# Side-chain swaps in a minibinder for an ergosterol biosynthesis protein

The surface covered on this target, an ergosterol biosynthesis protein from Saccharomycetales, was mostly helical: a stretch of aromatic and aliphatic side chains with polar residues and short loops at either end. A 72-residue minibinder laid two helices across it. All structures and outcomes here were predicted, with no affinity measurements behind them.

Target sequence: MISSQDFISCVQAKLQSMPNGYLPKWLLFISIVSIFNSFQTYISGLELTRQVYSRQPKETTALSARTFGTWTFVSCMIRLYGAFYLTETHIYELTFISYIIALTHFGSELVIYRTCRFDKGFMGPLIVASTSLIWMYNQKEFYTGTPFNFF

Starting binder: SAGQRAIFVGAASAVLGSMYDTAEDLLETAKEVGDEERESRIPDGEFLKINVAFLYGLMMLLFAEQEARENN

In silico complex, binder last:
């Protein structure tokens, strides 16, 4: 039987392997949230996914919810790598792009396709994408040694 | 830094709050809807609350680890 002390020591070693700062911790936290949410789309009913797309909940089918979960899982893998390898420029940029994709998706569903509205189910994704983009926009040079080059 | 500490705690708490409110909505609505929708919403709501409790612990763990780094 693994002791509580052995488990705690293993977790601490993993956490200490991360780059310094709260941004890697945030990315790790959100990746784990996203893993739970992605599995939820396969295991449970449609209602959690319909809370996200609450203006037109009948457009959420079992298939579309599983597709949403698959996209969520891909995103969480990118962000998990971001949490542990944030000092690598390509990983930083890929993680940043994953949040641009998220904000673009939910923004278009709010404004253009009108499947979302400003409610409880939408605020989580909005907070995550917005906070992450602002935070990562300001800290790229700190972690990677290079600024963004957008021109 | 103090600014980034506040961002982490505030944003993580907001996410957990949103998840908890969604769980409560599913459970409250289940008492008002028909049997087929009620059966679907109750398990989702209870599962989400368990996830929120676990994720709150994770948030505290990550906060404590980073504070230990910054205080040493």
């Amino acid at each position: 039987m693994i002791s509580s002390q052995d488990f705690i020591s293993c977790v601490q070693a993993k956490l200490q392997s991360m780059p310094n700062g709260y941004l890697p911790k945030w990315l790790l936290f959100i990746s784990i949230v996203s893993i739970f949410n992605s599995f939820q789309t396969y295991i449970s009913g449609l209602e959690l996914t319909r809370q996200v797309y609450s203006r037109q909940p009948k457009e959420t089918t079992a298939l579309s919810a599983r597709t949403f979960g698959t996209w969520t899982f891909v995103s969480c893998m990118i962000r998990l790598y971001g949490a542990f390898y944030l000092t690598e420029t390509h990983i930083y940029e890929l993680t940043f792009i994953s949040y641009i994709i998220a904000l673009t998706h939910f923004g278009s569903e709010l404004v253009i396709y009108r499947t979302c509205r400003f409610d409880k189910g939408f605020m989580g994704p909005l907070i995550v994408a917005s906070t992450s983009l602002i935070w990562m926009y300001n800290q790229k040079e700190f972690y990677t040694g290079t600024p963004f080059n957008f021109f | 830094s103090a600014g980034q500490r506040a961002i982490f705690v505030g944003a993580a708490s907001a996410v957990l709050g949103s998840m908890y409110d969604t769980a409560e909505d599913l459970l409250e609505t289940a008492k008002e809807v028909g049997d087929e929708e009620r059966e679907s919403r109750i398990p989702d709501g209870e599962f989400l609350k368990i996830n929120v409790a676990f994720l709150y612990g994770l948030m505290m763990l990550l906060f404590a680890e980073q504070e230990a780094r910054e205080n040493n």

Each mutant was built from and compared with the parent, meaning the best design at that point. Swaps always refer to the binder.

## 1. P43R

P43R scored above the starting design and became the parent. The proline, in the second helix, had made no steady target contact, and arginine only grazed the target's Ile43 and Gly45. Such light contact did not clearly explain the gain.

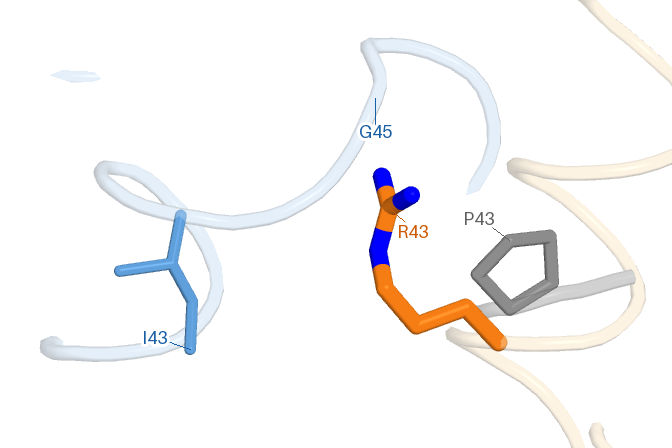
P43R beside target Ile43 and Gly45, with the old side chain gray, the new one orange and target residues blue. Only one of the repeated predictions is pictured each time, with dashes for its possible hydrogen bonds; the description keeps to bonds found in a majority of the models.

## 2. R41Y/F47M

R41Y/F47M was expected to help, and both swaps were carried forward. Tyrosine stayed against the target's Glu47 without arginine's salt bridge, while methionine lay against target Ile43 where phenylalanine had met Gln40. A flexible nonpolar chain may have suited isoleucine, but neither swap was tested alone.

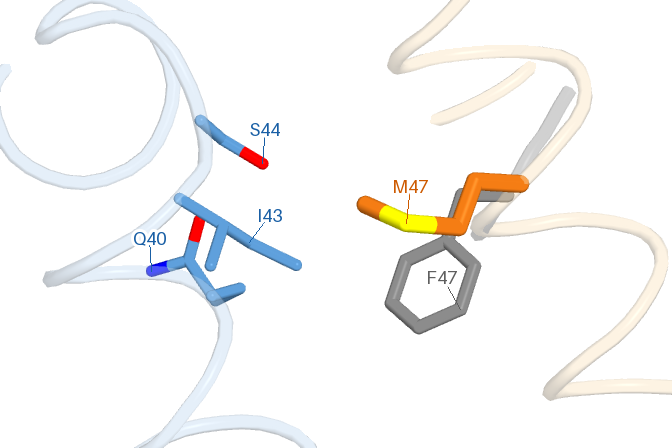
F47M with target Gln40, Ile43 and Ser44.

## 3. F54S/L58R

F54S/L58R scored far below the parent. Serine scarcely reached the target's Phe36, where phenylalanine had rested, and arginine kept leucine's contact with target Ile32 but lost Phe29. Removing a ring and placing a charge on this greasy surface could each have been costly.

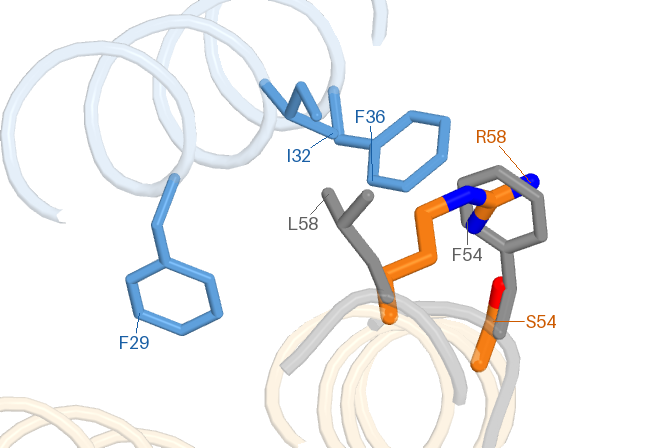
F54S and L58R with target Phe29, Ile32 and Phe36.

## 4. T22V

T22V scored level with the parent and was not kept. Threonine had brushed the target's Leu48 and Gln51, whereas valine settled against Gln51 and Lys120. The closer fit brought no predicted benefit.

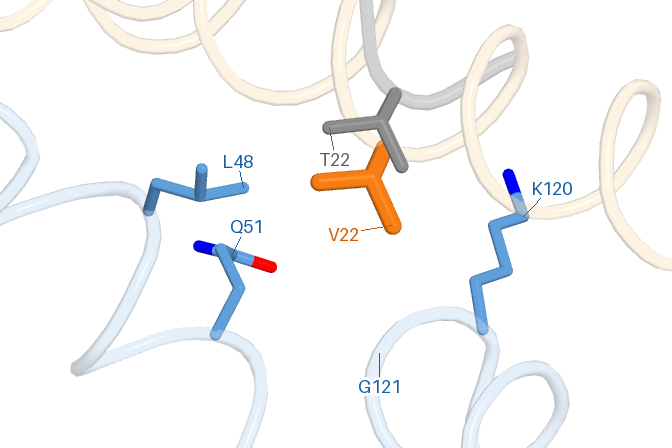
T22V with target Leu48, Gln51, Lys120 and Gly121.

## 5. L16K

L16K was expected to hurt. Leucine had leaned on the target's Phe29 from the first helix, but lysine found no steady partner, and the binder's Met59 also lost that ring. Poorer coverage of Phe29 was the likely cost.

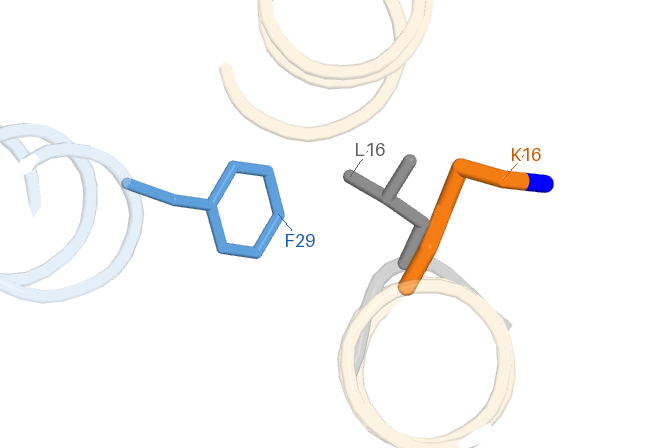
L16K near target Phe29.

## 6. L16R

With L16R, the design scored below the parent. Arginine likewise made no lasting contact, and binder Met59 again parted from target Phe29. Two long, charged replacements behaving alike suggested a preference for a hydrophobic side chain here.

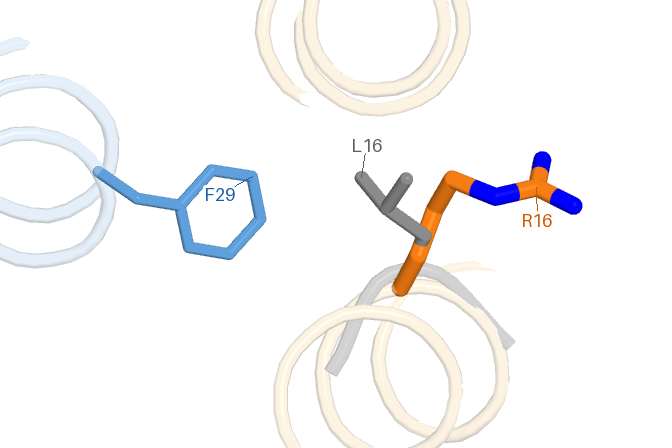
L16R near target Phe29.

## 7. A11P

A11P made no clear difference, so the parent stayed. Proline retained alanine's contact with the target's Trp26 and added Ile127 and Thr131. Contacts shifted elsewhere too, with binder Phe8 leaving target Tyr22 and reaching Phe29 and Trp135.

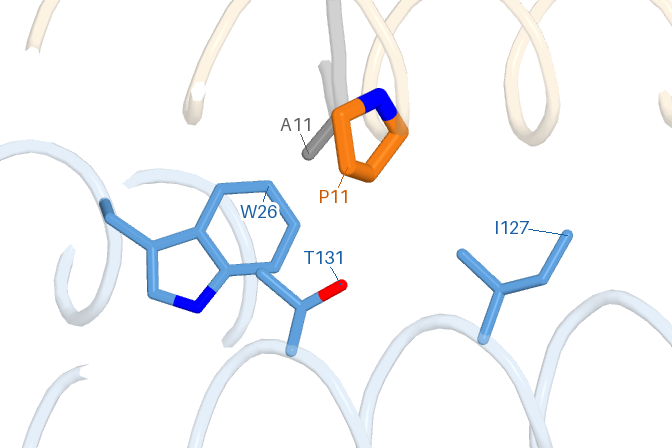
A11P with target Trp26, Ile127 and Thr131.

## 8. L55T

The L55T mutant scored above the parent and replaced it. Leucine, midway along the second helix, had touched the target's Phe29, Ile32, Val33 and Phe36, and threonine kept all but Phe36. The binder's Met19, Arg43 and Asp44 gained contacts with target Val33, Ser44 and Gly45, respectively. Perhaps the smaller side chain let the helices seat better.

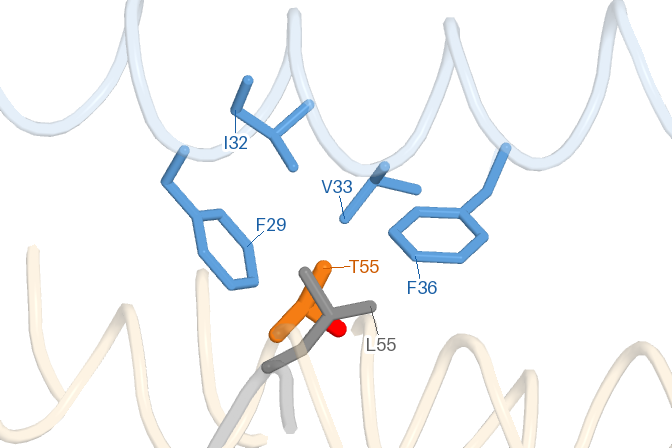
L55T with target Phe29, Ile32, Val33 and Phe36.

## 9. F8N

F8N was expected to hurt badly. Phenylalanine had nestled among the target's Tyr22, Lys25 and Trp26, and asparagine held none of them steadily. The hydrogen bond from binder Glu67 to Tyr22 also disappeared. A small amide apparently could not replace a broad ring among aromatic neighbors.

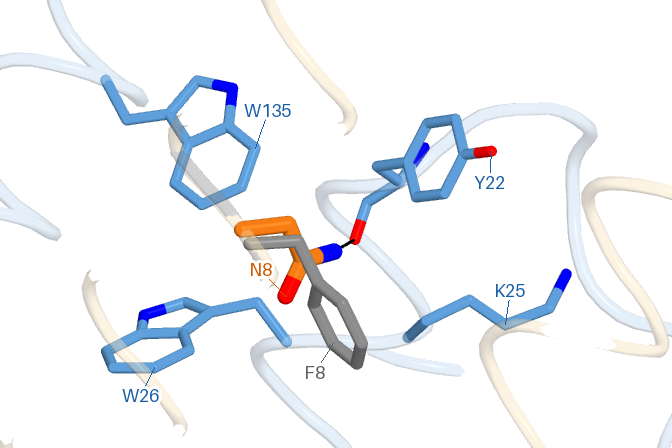
F8N with target Tyr22, Lys25, Trp26 and Trp135.

## 10. D44K

The charge reversal D44K scored below the parent. Aspartate had hydrogen-bonded to the target's Ser44 and to its backbone from Gly45 through Leu48. Lysine gave up those bonds and formed a salt bridge with target Glu47. A short carboxylate can accept bonds from backbone amides at the start of a helix, which was probably worth more than the new charge pair.

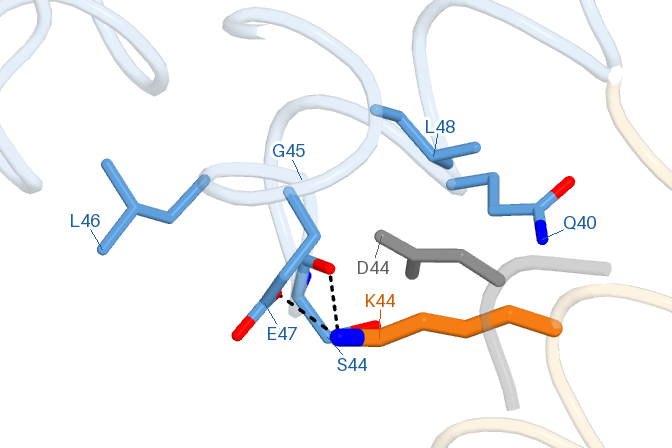
D44K with target Gln40 and Ser44 through Leu48.

## 11. A12Y/D25W

Together, A12Y/D25W scored far below the parent. Tyrosine met the target's Phe29 as alanine had, while tryptophan traded aspartate's salt bridge with target Lys120 for contact with Gln51. Added bulk, the lost charge pair or both may have been responsible.

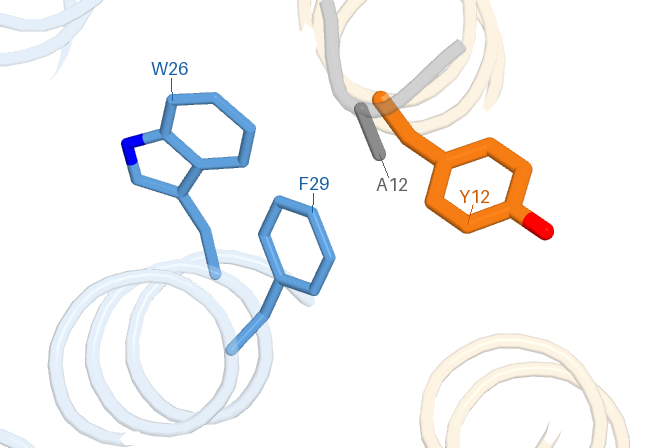
A12Y with target Trp26 and Phe29.

## 12. A12I/L62E

A12I/L62E was expected to hurt greatly. Isoleucine added the target's Trp26 to alanine's contact with Phe29. Leucine had spanned target Lys25 and Phe29, whereas glutamate formed a salt bridge with the lysine and left the ring. The binder's Phe54, Thr55 and Leu61 each lost a contact, suggesting a loosened second helix, though the swaps were not separated.

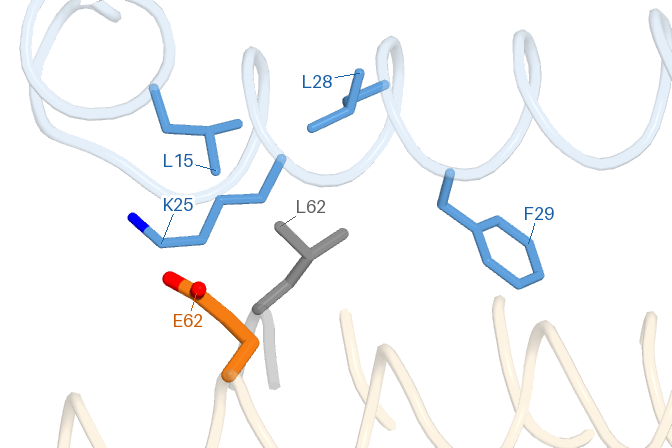
L62E with target Leu15, Lys25, Leu28 and Phe29.

## 13. D25E/L62R

The D25E/L62R mutant scored far below the parent. Glutamate kept aspartate's charge yet lost the salt bridge, only skimming the target's Lys120 and Gln51. Arginine held neither of leucine's partners, target Lys25 and Phe29. The same neighboring contacts vanished as with A12I/L62E, hinting that either charge at binder position 62 was disruptive.

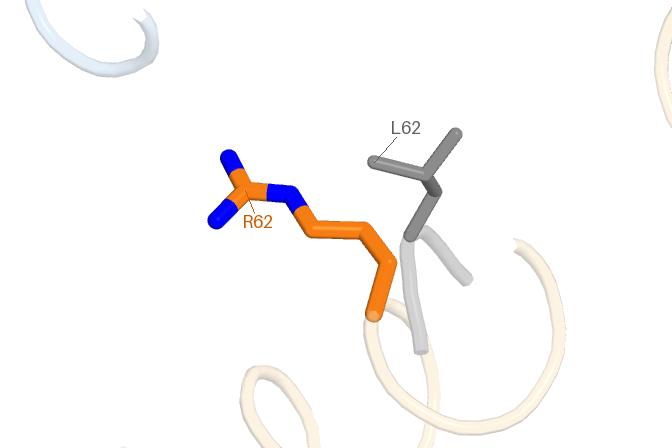
L62R, with the old binder overlaid on the new pose and no target residue near enough to draw.

## 14. A11M

A11M was expected neither to help nor to hurt, and was set aside. Methionine reached beyond alanine's partner, target Trp26, to Ile127, Val128 and Thr131. As with proline, touching more surface did not improve the prediction.

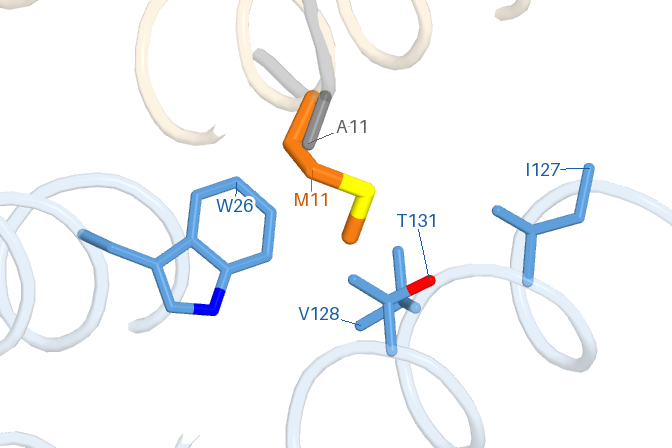
A11M with target Trp26, Ile127, Val128 and Thr131.

## 15. M47L/Q66E

M47L/Q66E scored about even with the parent, which was retained. Leucine preserved methionine's contacts with the target's Gln40 and Ile43. Glutamate exchanged glutamine's hydrogen bonds to target Asn20 and Lys25 for a Lys25 salt bridge, keeping the bond to the Gly21 backbone. Both looked like roughly equal trades.

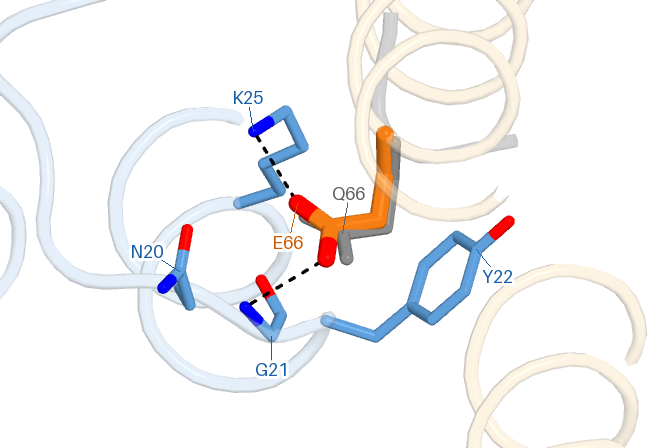
Q66E with target Asn20, Gly21, Tyr22 and Lys25.

## 16. A12G/L61S

A12G/L61S left the prediction essentially unchanged and was not adopted. Alanine's contact with the target's Phe29 faded to a light touch with glycine, and serine lost leucine's contact with target Leu15. Neither contact seemed essential.

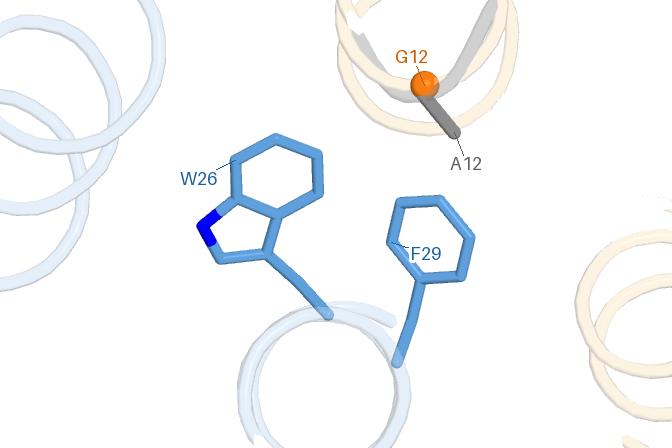
A12G with target Trp26 and Phe29.

## 17. V15L

V15L scored on a par with the parent and was not kept. Valine had rested on the target's Phe29, while the longer leucine reached Gly124 and Val128 on another target helix. One nonpolar contact apparently stood in for another.

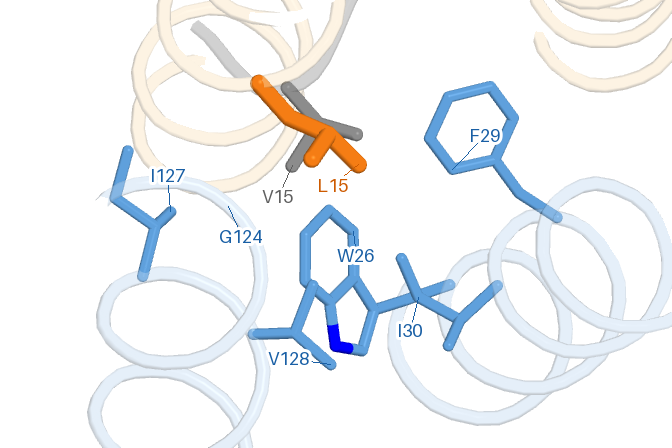
V15L with target Trp26, Phe29, Ile30, Gly124, Ile127 and Val128.

## 18. A12Y/F63K

A12Y/F63K was expected to hurt. Tyrosine again kept alanine's contact with the target's Phe29. Lysine lost phenylalanine's contact with target Tyr22, and binder Glu67 lost its hydrogen bond to that residue. Uncovering Tyr22 was a plausible cause, but so was bulk at binder position 12.

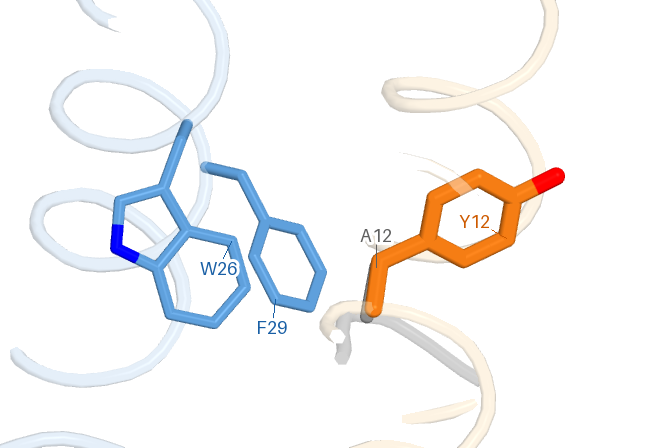
A12Y beside target Trp26 and Phe29.

## 19. N51Q

N51Q scored below the parent. Glutamine reproduced asparagine's hydrogen bonds to the target's Asn37 and Val33 backbone, and its contact with Phe36. However, binder Asp44 no longer nestled against target Glu47 and Leu48, and binder Met47 left target Ile43. The extra methylene may have nudged this part of the helix away.

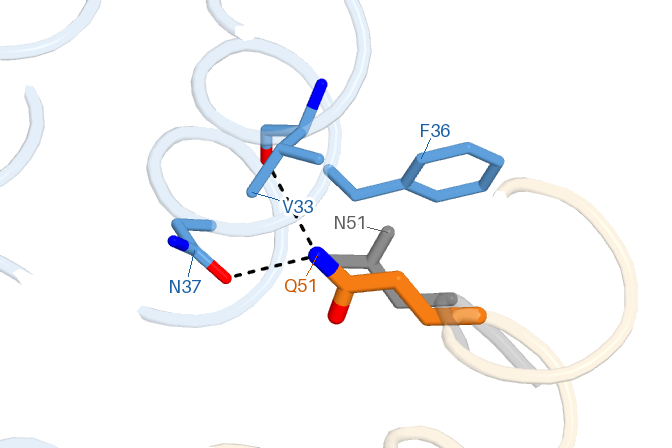
N51Q with target Val33, Phe36 and Asn37.

## What the predictions favored

The best design was P43R/R41Y/F47M/L55T, reached with mutant 8, and it scored far above the start.

Final binder: SAGQRAIFVGAASAVLGSMYDTAEDLLETAKEVGDEERESYIRDGEMLKINVAFTYGLMMLLFAEQEARENN

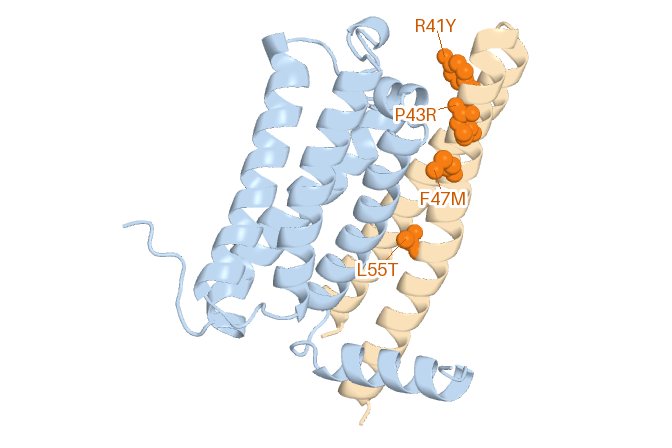
The final complex, with the target pale blue, the binder pale orange and side chains that differ from the start as orange spheres.

The predictions favored hydrophobic cover for the target's exposed rings: an aromatic residue at binder position 8 for Tyr22 and Trp26, and leucine at 16 for Phe29. Paired swaps suggested, less directly, keeping the binder's Phe54, Leu58, Leu62 and Phe63. At binder position 55, the smaller threonine was preferred to leucine.

Among polar contacts, the favored binder residues were short: Asp44 against the target's backbone, Asn51 beside target Asn37, and possibly Asp25 opposite target Lys120. Near the target's Ser44 loop, the binder did better with Arg43 and with Tyr41 and Met47 together.

Binder positions 11, 15, 22, 61 and 66 tolerated the swaps tried, without gain. The predictions argued against charges on the hydrophobic face, longer side chains at 44 and 51, and possibly bulk at 12, even when such changes brought a new contact or salt bridge.